The target is a YCII-related domain-containing protein from Chitinophaga.

Target sequence: MNYGQPHGVLLFFNRGKNWSREDRMAYLAAQTAFYGQLQQQGKVLQTSRLVHEEGLFVSLSISSDTELCTILANDPAIQAEVSQVIHAVPVTF

Starting nanobody, numbered sequentially: QVQLQESGGGLVQPGGSLRLSCAASGSTSRISVMGWYRQTPGNQRELVATIISDGSTKYADSLKGRFTISRENAENTVYLQMNSLKPEDTAIYYCKYMQVRRGGRVYDYWGQGTQVTVSS

The two are predicted to dock like this:
Amino acid sequence: MNYGQPHGVLLFFNRGKNWSREDRMAYLAAQTAFYGQLQQQGKVLQTSRLVHEEGLFVSLSISSDTELCTILANDPAIQAEVSQVIHAVPVTF
Amino acid sequence: QVQLQESGGGLVQPGGSLRLSCAASGSTSRISVMGWYRQTPGNQRELVATIISDGSTKYADSLKGRFTISRENAENTVYLQMNSLKPEDTAIYYCKYMQVRRGGRVYDYWGQGTQVTVSS
Repeated sequence: MNYGQPHGVLLFFNRGKNWSREDRMAYLAAQTAFYGQLQQQGKVLQTSRLVHEEGLFVSLSISSDTELCTILANDPAIQAEVSQVIHAVPVTF
Repeated sequence: QVQLQESGGGLVQPGGSLRLSCAASGSTSRISVMGWYRQTPGNQRELVATIISDGSTKYADSLKGRFTISRENAENTVYLQMNSLKPEDTAIYYCKYMQVRRGGRVYDYWGQGTQVTVSS
């Protein structure tokens, strides 16, 4: 992290190994709510469900890689293995 | 590559205790999450507890108070202390290690599992 500038990360998600579980839609909804709460805190700038339901894009404004680790550890769809990060791209805003 | 070595499972009577251990070796990262999941036959794996390299913890709501996760960062080892065990805690317990490396790269690793059986 460079001093005085926020870190940005673009996260791309796709289906996890448990995508076929019958309750996956509940976890996808919980995931959306999770990033919605982070948006209220100013940590998420944008969340977009991709054209097909299995993909998700999240734009994060975070202060450190430790914060990214914390966010991903608490993502309910990652915890349930319904979703996984396939790309994480550092950016400047 | 990261390798995970789980231990501490076994047979225990209801009301008993067990301590699970999972040691991560290889290309470990300072910034990581370790945790425990469990799986019963015919069901999906479910989260038990996680601990981040900064010491922050999270527990499945139903297990808080009976199970305690802890971590030894110098050894890249996570522990799960399981107290007041019940027959419904019978499962294969899996260690998970997730790391964030330079460039925001995210990697997940899983152990092979250790059996916990709670039976009289």

All structures and effects on binding described here are computed predictions, not measurements.

Trial 1 makes the substitution V106Y in the binder's CDR3, and predicted affinity increases. The starting nanobody has no reliable placement on the target, whereas this variant rests Y106 against target L72 and V85. The larger ring plausibly gives it a hydrophobic foothold. This design becomes the template, the running best on which new trials build.

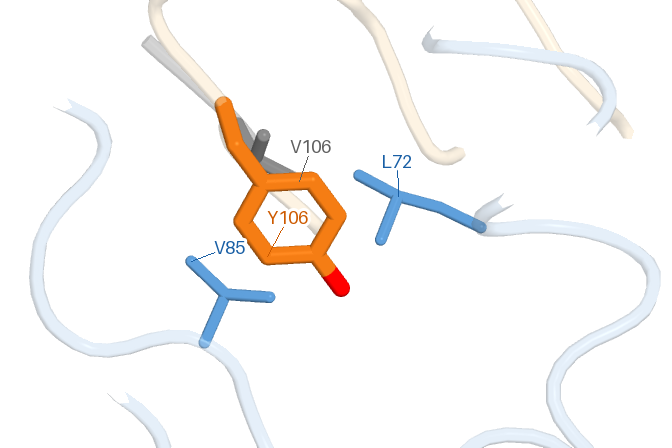
V106Y beside target L72 and V85, with the old side chain gray, the new one orange and target residues blue. Only one of the repeated predictions is pictured each time, with dashes for its possible hydrogen bonds; the text goes by what most predictions agree on, which may be fewer bonds.

Trial 2 pairs I31R in CDR1 with S53D in CDR2 and is predicted to bind far more weakly. Binder I31 lies against target D65 and C69 in the template, while S53 has no consistent partner. The variant cannot be placed reliably, so neither new charge can be singled out.

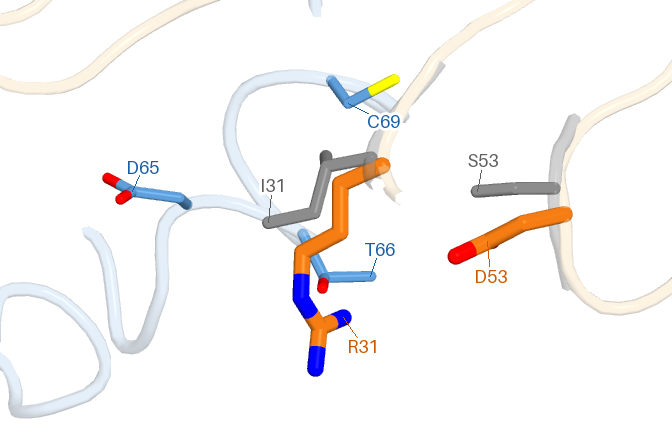
I31R and S53D, overlaid on the earlier pose, near target D65, T66 and C69.

Trial 3 repeats I31R and S53D with V100I in CDR3, and predicted affinity decreases. The template's V100 touches target D65, L68 and C69. The loss is smaller than in trial 2, hinting that isoleucine helps, but the pose is again too uncertain to show how.

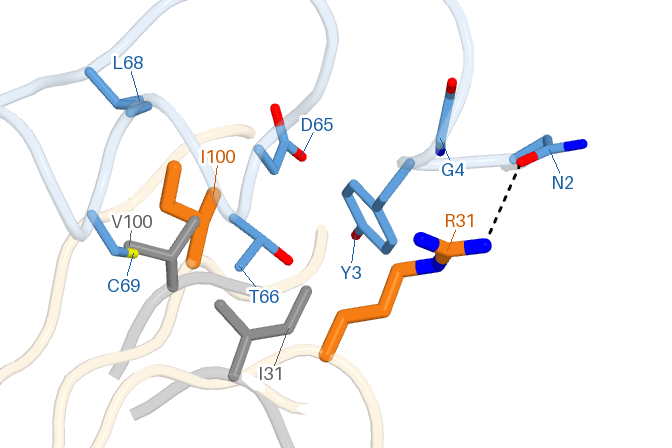
V100I and I31R with target residues including D65, L68 and C69.

Trial 4, M98W in CDR3, is predicted to boost binding. Tryptophan meets the same helical target residues as methionine, L72 and A73, but the pose shifts. Binder V100 trades target D65 and C69 for L72, binder R102 gains packing against target V9 and a backbone hydrogen bond to D65, and binder K58 loses its hydrogen bond to target Q79. The benefit may come from this reseating. W98 joins the template.

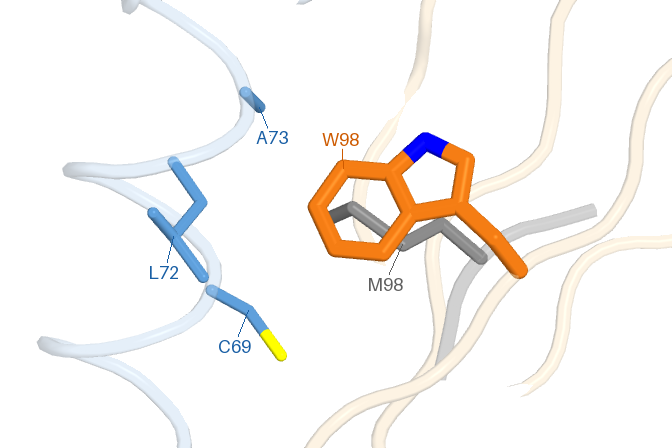
M98W beside target C69, L72 and A73.

Trial 5 combines I31R, V100I and the reversion Y106V, and is predicted to bind more tightly. Binder R31 forms a salt bridge with target D65, which isoleucine cannot do. Binder I100 touches target L68 and A88, where valine touched L68 and L72. Binder Y106 reached only target V85, but V106 lies along V85, I86 and H87 and makes a main-chain hydrogen bond with I86, in keeping with valine's preference for strands.

All three substitutions enter the template, with none individually credited. Two also appear in trial 3, so their value seems to depend on the surrounding sequence.

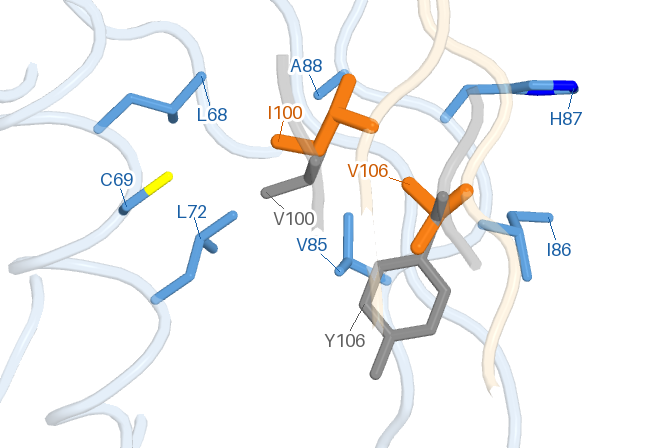
V100I and Y106V with target L68, L72 and V85 through A88.

Trial 6 introduces S32L in CDR1, K58Y in CDR2 and G103V in CDR3. Predicted affinity decreases sharply. In the template, K58 rests on target Q79, while S32 and G103 only graze target C69 and V89, respectively. Added bulk may be the trouble, but there is no dependable pose to confirm it.

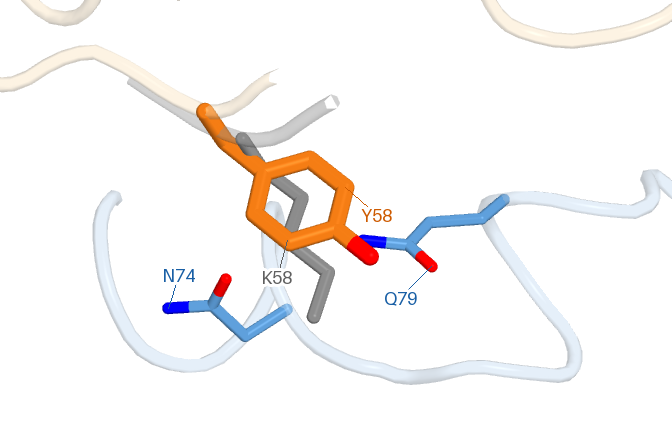
K58Y near target N74 and Q79.

Trial 7, with I100P, G103F and G104S in CDR3, is predicted to diminish binding greatly and leaves the placement unresolved. The template's I100 contacts target L68 and A88, and its G104 shares a main-chain hydrogen bond with A88. Adding proline and removing glycines both restrict the backbone, which could prevent the loop from following the target strand.

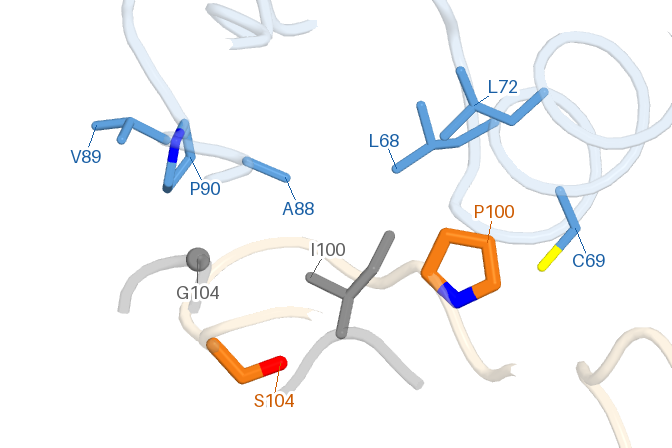
G104S and I100P with target L68, L72 and A88 through P90.

Trial 8 makes K96Y at the base of CDR3, and the variant is predicted to bind more weakly. Lysine's salt bridge with target E81 disappears, and tyrosine finds no lasting partner. Binder Y37 also loses its hydrogen bond to E81. Binder R45 takes up a salt bridge with that glutamate but sits near the like-charged target K17, apparently an inadequate replacement.

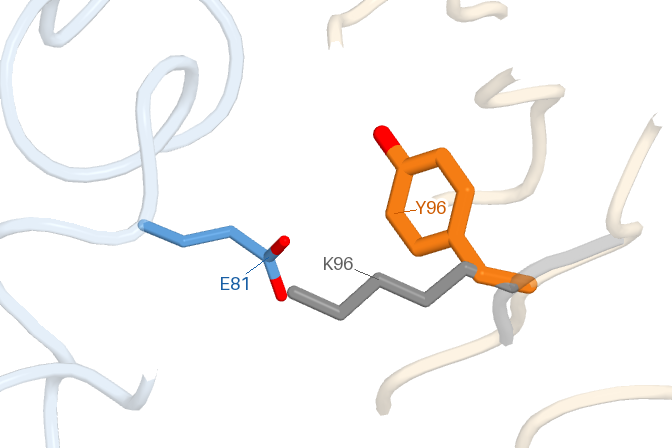
K96Y beside target E81.

In trial 9, G104W alone is predicted to diminish binding severely. The template's main-chain bond from G104 to target A88 gives way to an uncertain pose. Because the substitution is isolated, it suggests that this close backbone approach needs glycine's small size or flexibility.

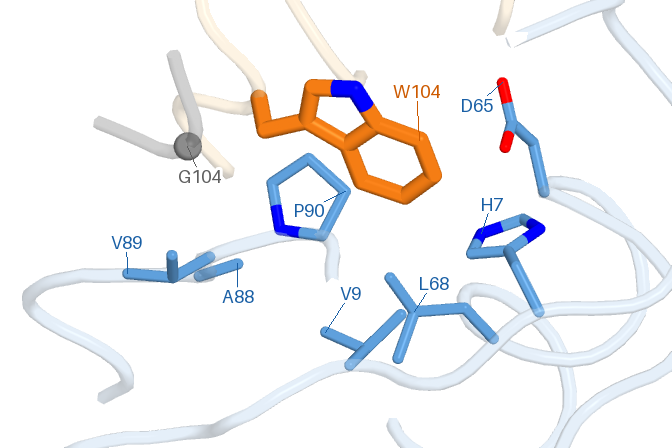
G104W among target residues including L68, A88, V89 and P90.

Trial 10 places S29F in CDR1, and predicted affinity decreases. Neither serine nor phenylalanine makes a persistent contact with the target, so the contacts do not explain the loss.

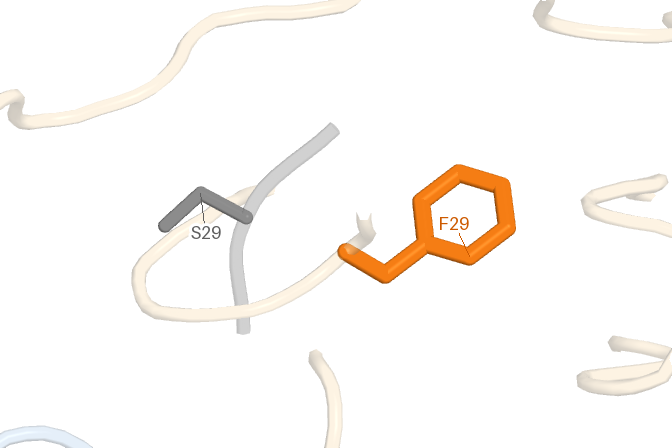
S29F, with no target residue close enough to draw.

Trial 11, I100L, is predicted to bind far more weakly. Binder I100 fits against target L68 and A88, yet its isomer yields no trustworthy pose. Valine and isoleucine both branch at the beta carbon and leucine does not, so shape or backbone preference probably matters beyond hydrophobicity.

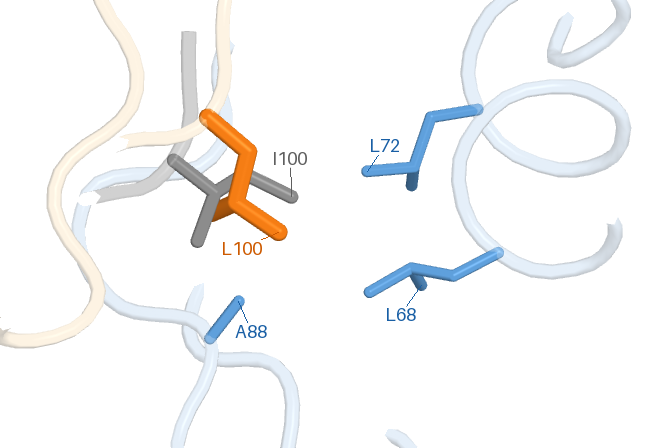
I100L with target L68, L72 and A88.

Trial 12 combines S32T, W98Y and G104D, and predicted affinity decreases steeply. In the template these positions meet target C69 (lightly), L72 and A88, respectively; the variant has no settled placement. Losing G104 is a reasonable suspect after trial 9, though the other substitutions may contribute.

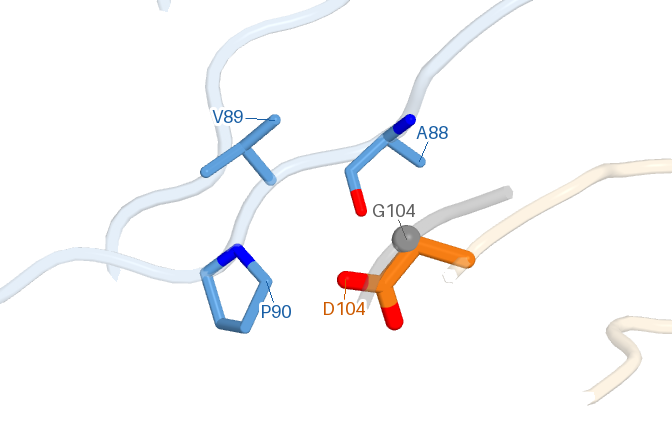
G104D near target A88, V89 and P90.

Trial 13 brings together S53D, W98L and G103I and is predicted to boost binding. The new contacts are light: binder D53 brushes target T66, and I103 brushes target P90. Binder L98 exchanges tryptophan's packing on target L72 for glancing contacts with L72, I78 and V85. Elsewhere, binder V33 gains target C69, and binder I100 moves from target A88 to L72. A better fit of these neighbours against the helix may explain the gain, even though binder D108 now approaches the like-charged target E81. All three substitutions are carried forward.

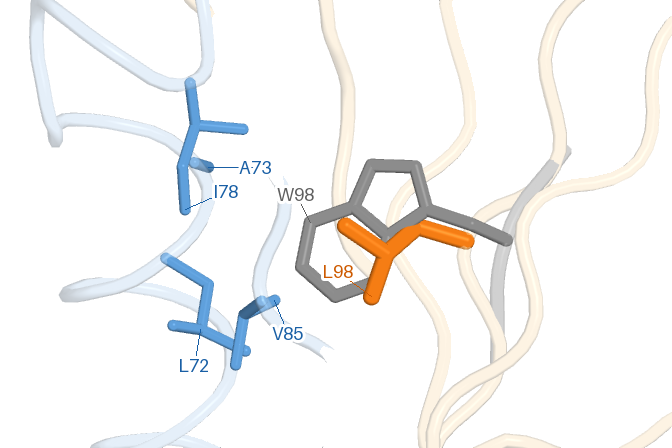
W98L with target L72, A73, I78 and V85.

Trial 14 makes V33I in CDR1 with G104M and D108L in CDR3, and is predicted to bind much more weakly. The template's V33 sits against target C69 and A73. Replacing binder D108 removes a possible repulsion from target E81, but also a side chain suited to the hydrogen bond with target Q84. With G104 replaced again and no reliable pose, the causes cannot be separated.

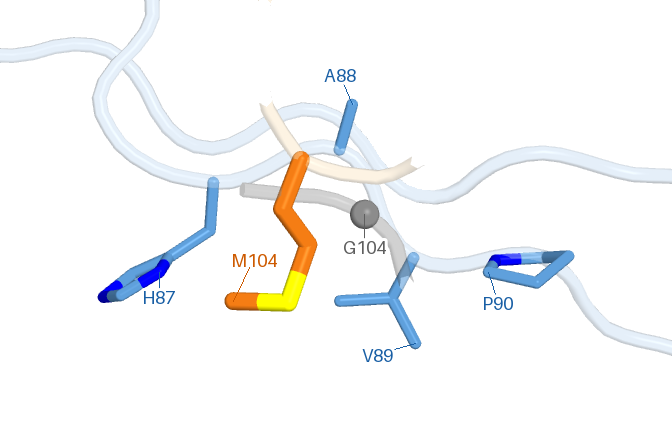
G104M beside target H87 through P90.

Trial 15 reverses a CDR3 charge with R105E, and predicted affinity decreases. Arginine only skims target I86 and H87, and glutamate only skims A88, so the effect may be indirect. Despite some new contacts elsewhere, binder V33 and I52 lose their packing on target C69 and T70, and binder Y37 loses its hydrogen bond to target E81.

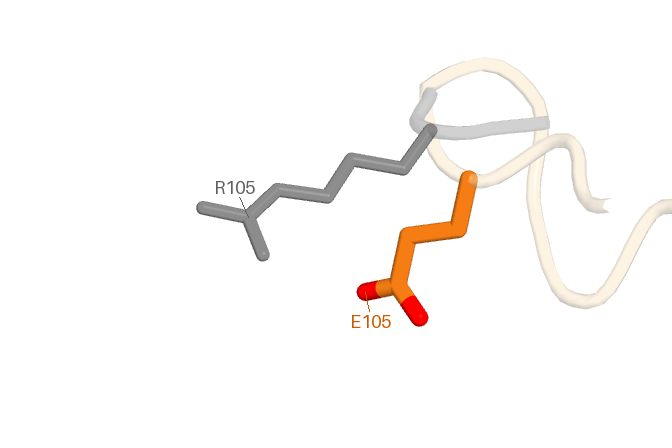
R105E, with the old binder overlaid on the new pose and no target residue close enough to draw.

Trial 16 pairs K58S with the reversion I103G, and the design is predicted to bind more tightly. Where lysine hardly reached target N74 and Q79, binder S58 hydrogen-bonds to both. Position 103 stays in faint contact with target P90. A short hydroxyl side chain suiting this polar patch is the likelier explanation, though it is not tested alone. Both substitutions enter the template.

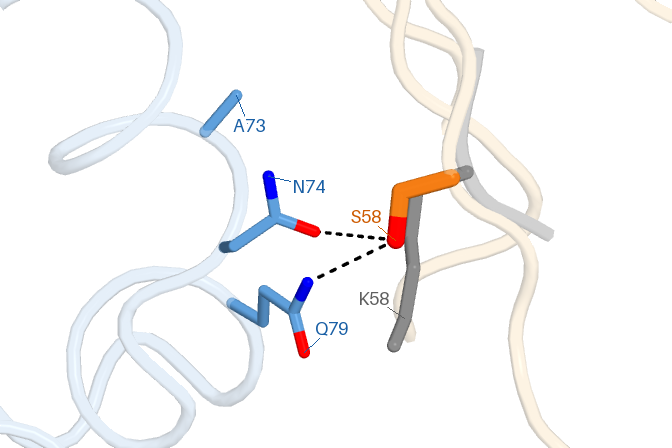
K58S with target A73, N74 and Q79.

Trial 17, with R31K, S32L and D108S, is predicted to diminish binding greatly. Binder K31 keeps the positive charge but loses the salt bridge to target D65, perhaps for lack of arginine's reach. Binder L32 gains packing on target C69, and S108 removes the like charge near target E81, but binder S58 loses its hydrogen bonds to target N74 and Q79. The lost polar contacts seem to outweigh the gains.

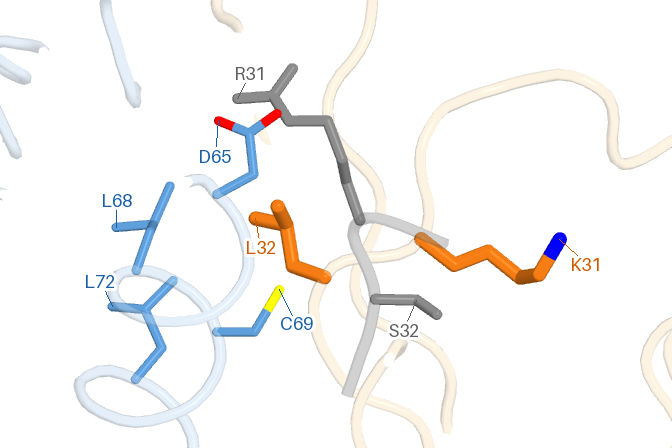
R31K and S32L with target D65, L68, C69 and L72.

Trial 18 combines V33S, I52L in CDR2 and R105N, and predicted affinity decreases sharply. The template's V33 and I52 together cover target C69, T70 and A73, while R105 lies at the margin. Shrinking one hydrophobic residue and reshaping the other may loosen the hold on the helix, but the variant's pose is too doubtful to tell.

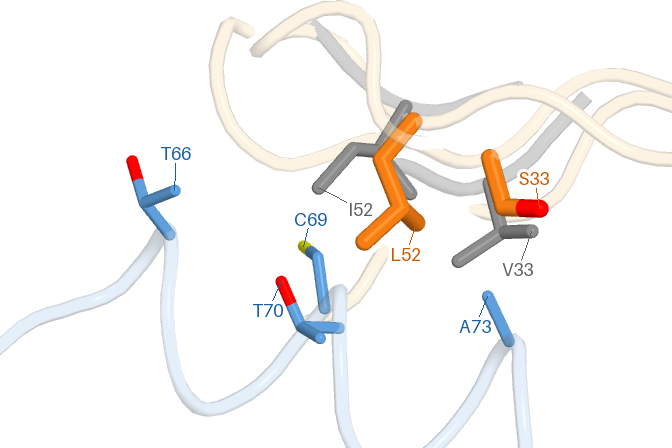
I52L and V33S, overlaid on the earlier pose, with target T66, C69, T70 and A73.

The best design is the template from trial 16, which carries I31R, S53D, K58S, M98L and V100I relative to the start. It has a confidently modelled interface and is predicted to bind far more tightly than the starting nanobody.

Final sequence: QVQLQESGGGLVQPGGSLRLSCAASGSTSRRSVMGWYRQTPGNQRELVATIIDDGSTSYADSLKGRFTISRENAENTVYLQMNSLKPEDTAIYYCKYLQIRRGGRVYDYWGQGTQVTVSS

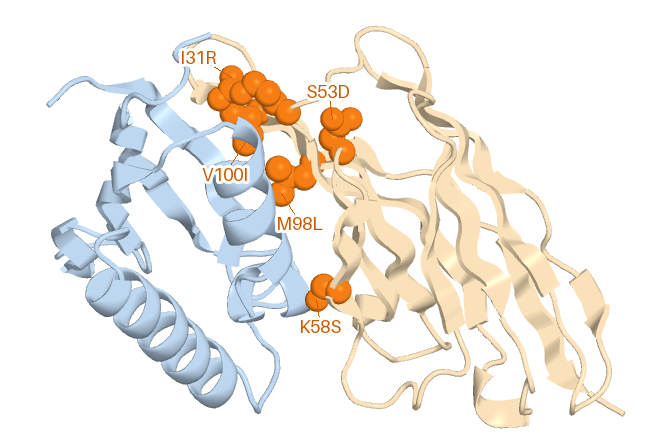
The final complex, with the target pale blue, the binder pale orange and side chains that differ from the start as orange spheres.

Along the target's helical face, the predictions favor arginine at binder position 31 to pair with D65, and beta-branched hydrophobic residues at 33, 52 and 100 to cover target L68, C69, T70, L72 and A73. Along the target strand, they favor binder G104 and V106, whose backbones bond to target A88 and I86. Around the polar surface, they favor a small hydrogen-bonding residue at binder 58 for target N74 and Q79, and binder K96, supported by framework Y37 and W110, for target E81.

The predictions argue against replacing binder G104, putting leucine at 100, exchanging K96 for tyrosine, reversing the charge at 105 or placing phenylalanine at 29. Even a conservative substitution can be costly when it changes the shape of a closely fitted side chain.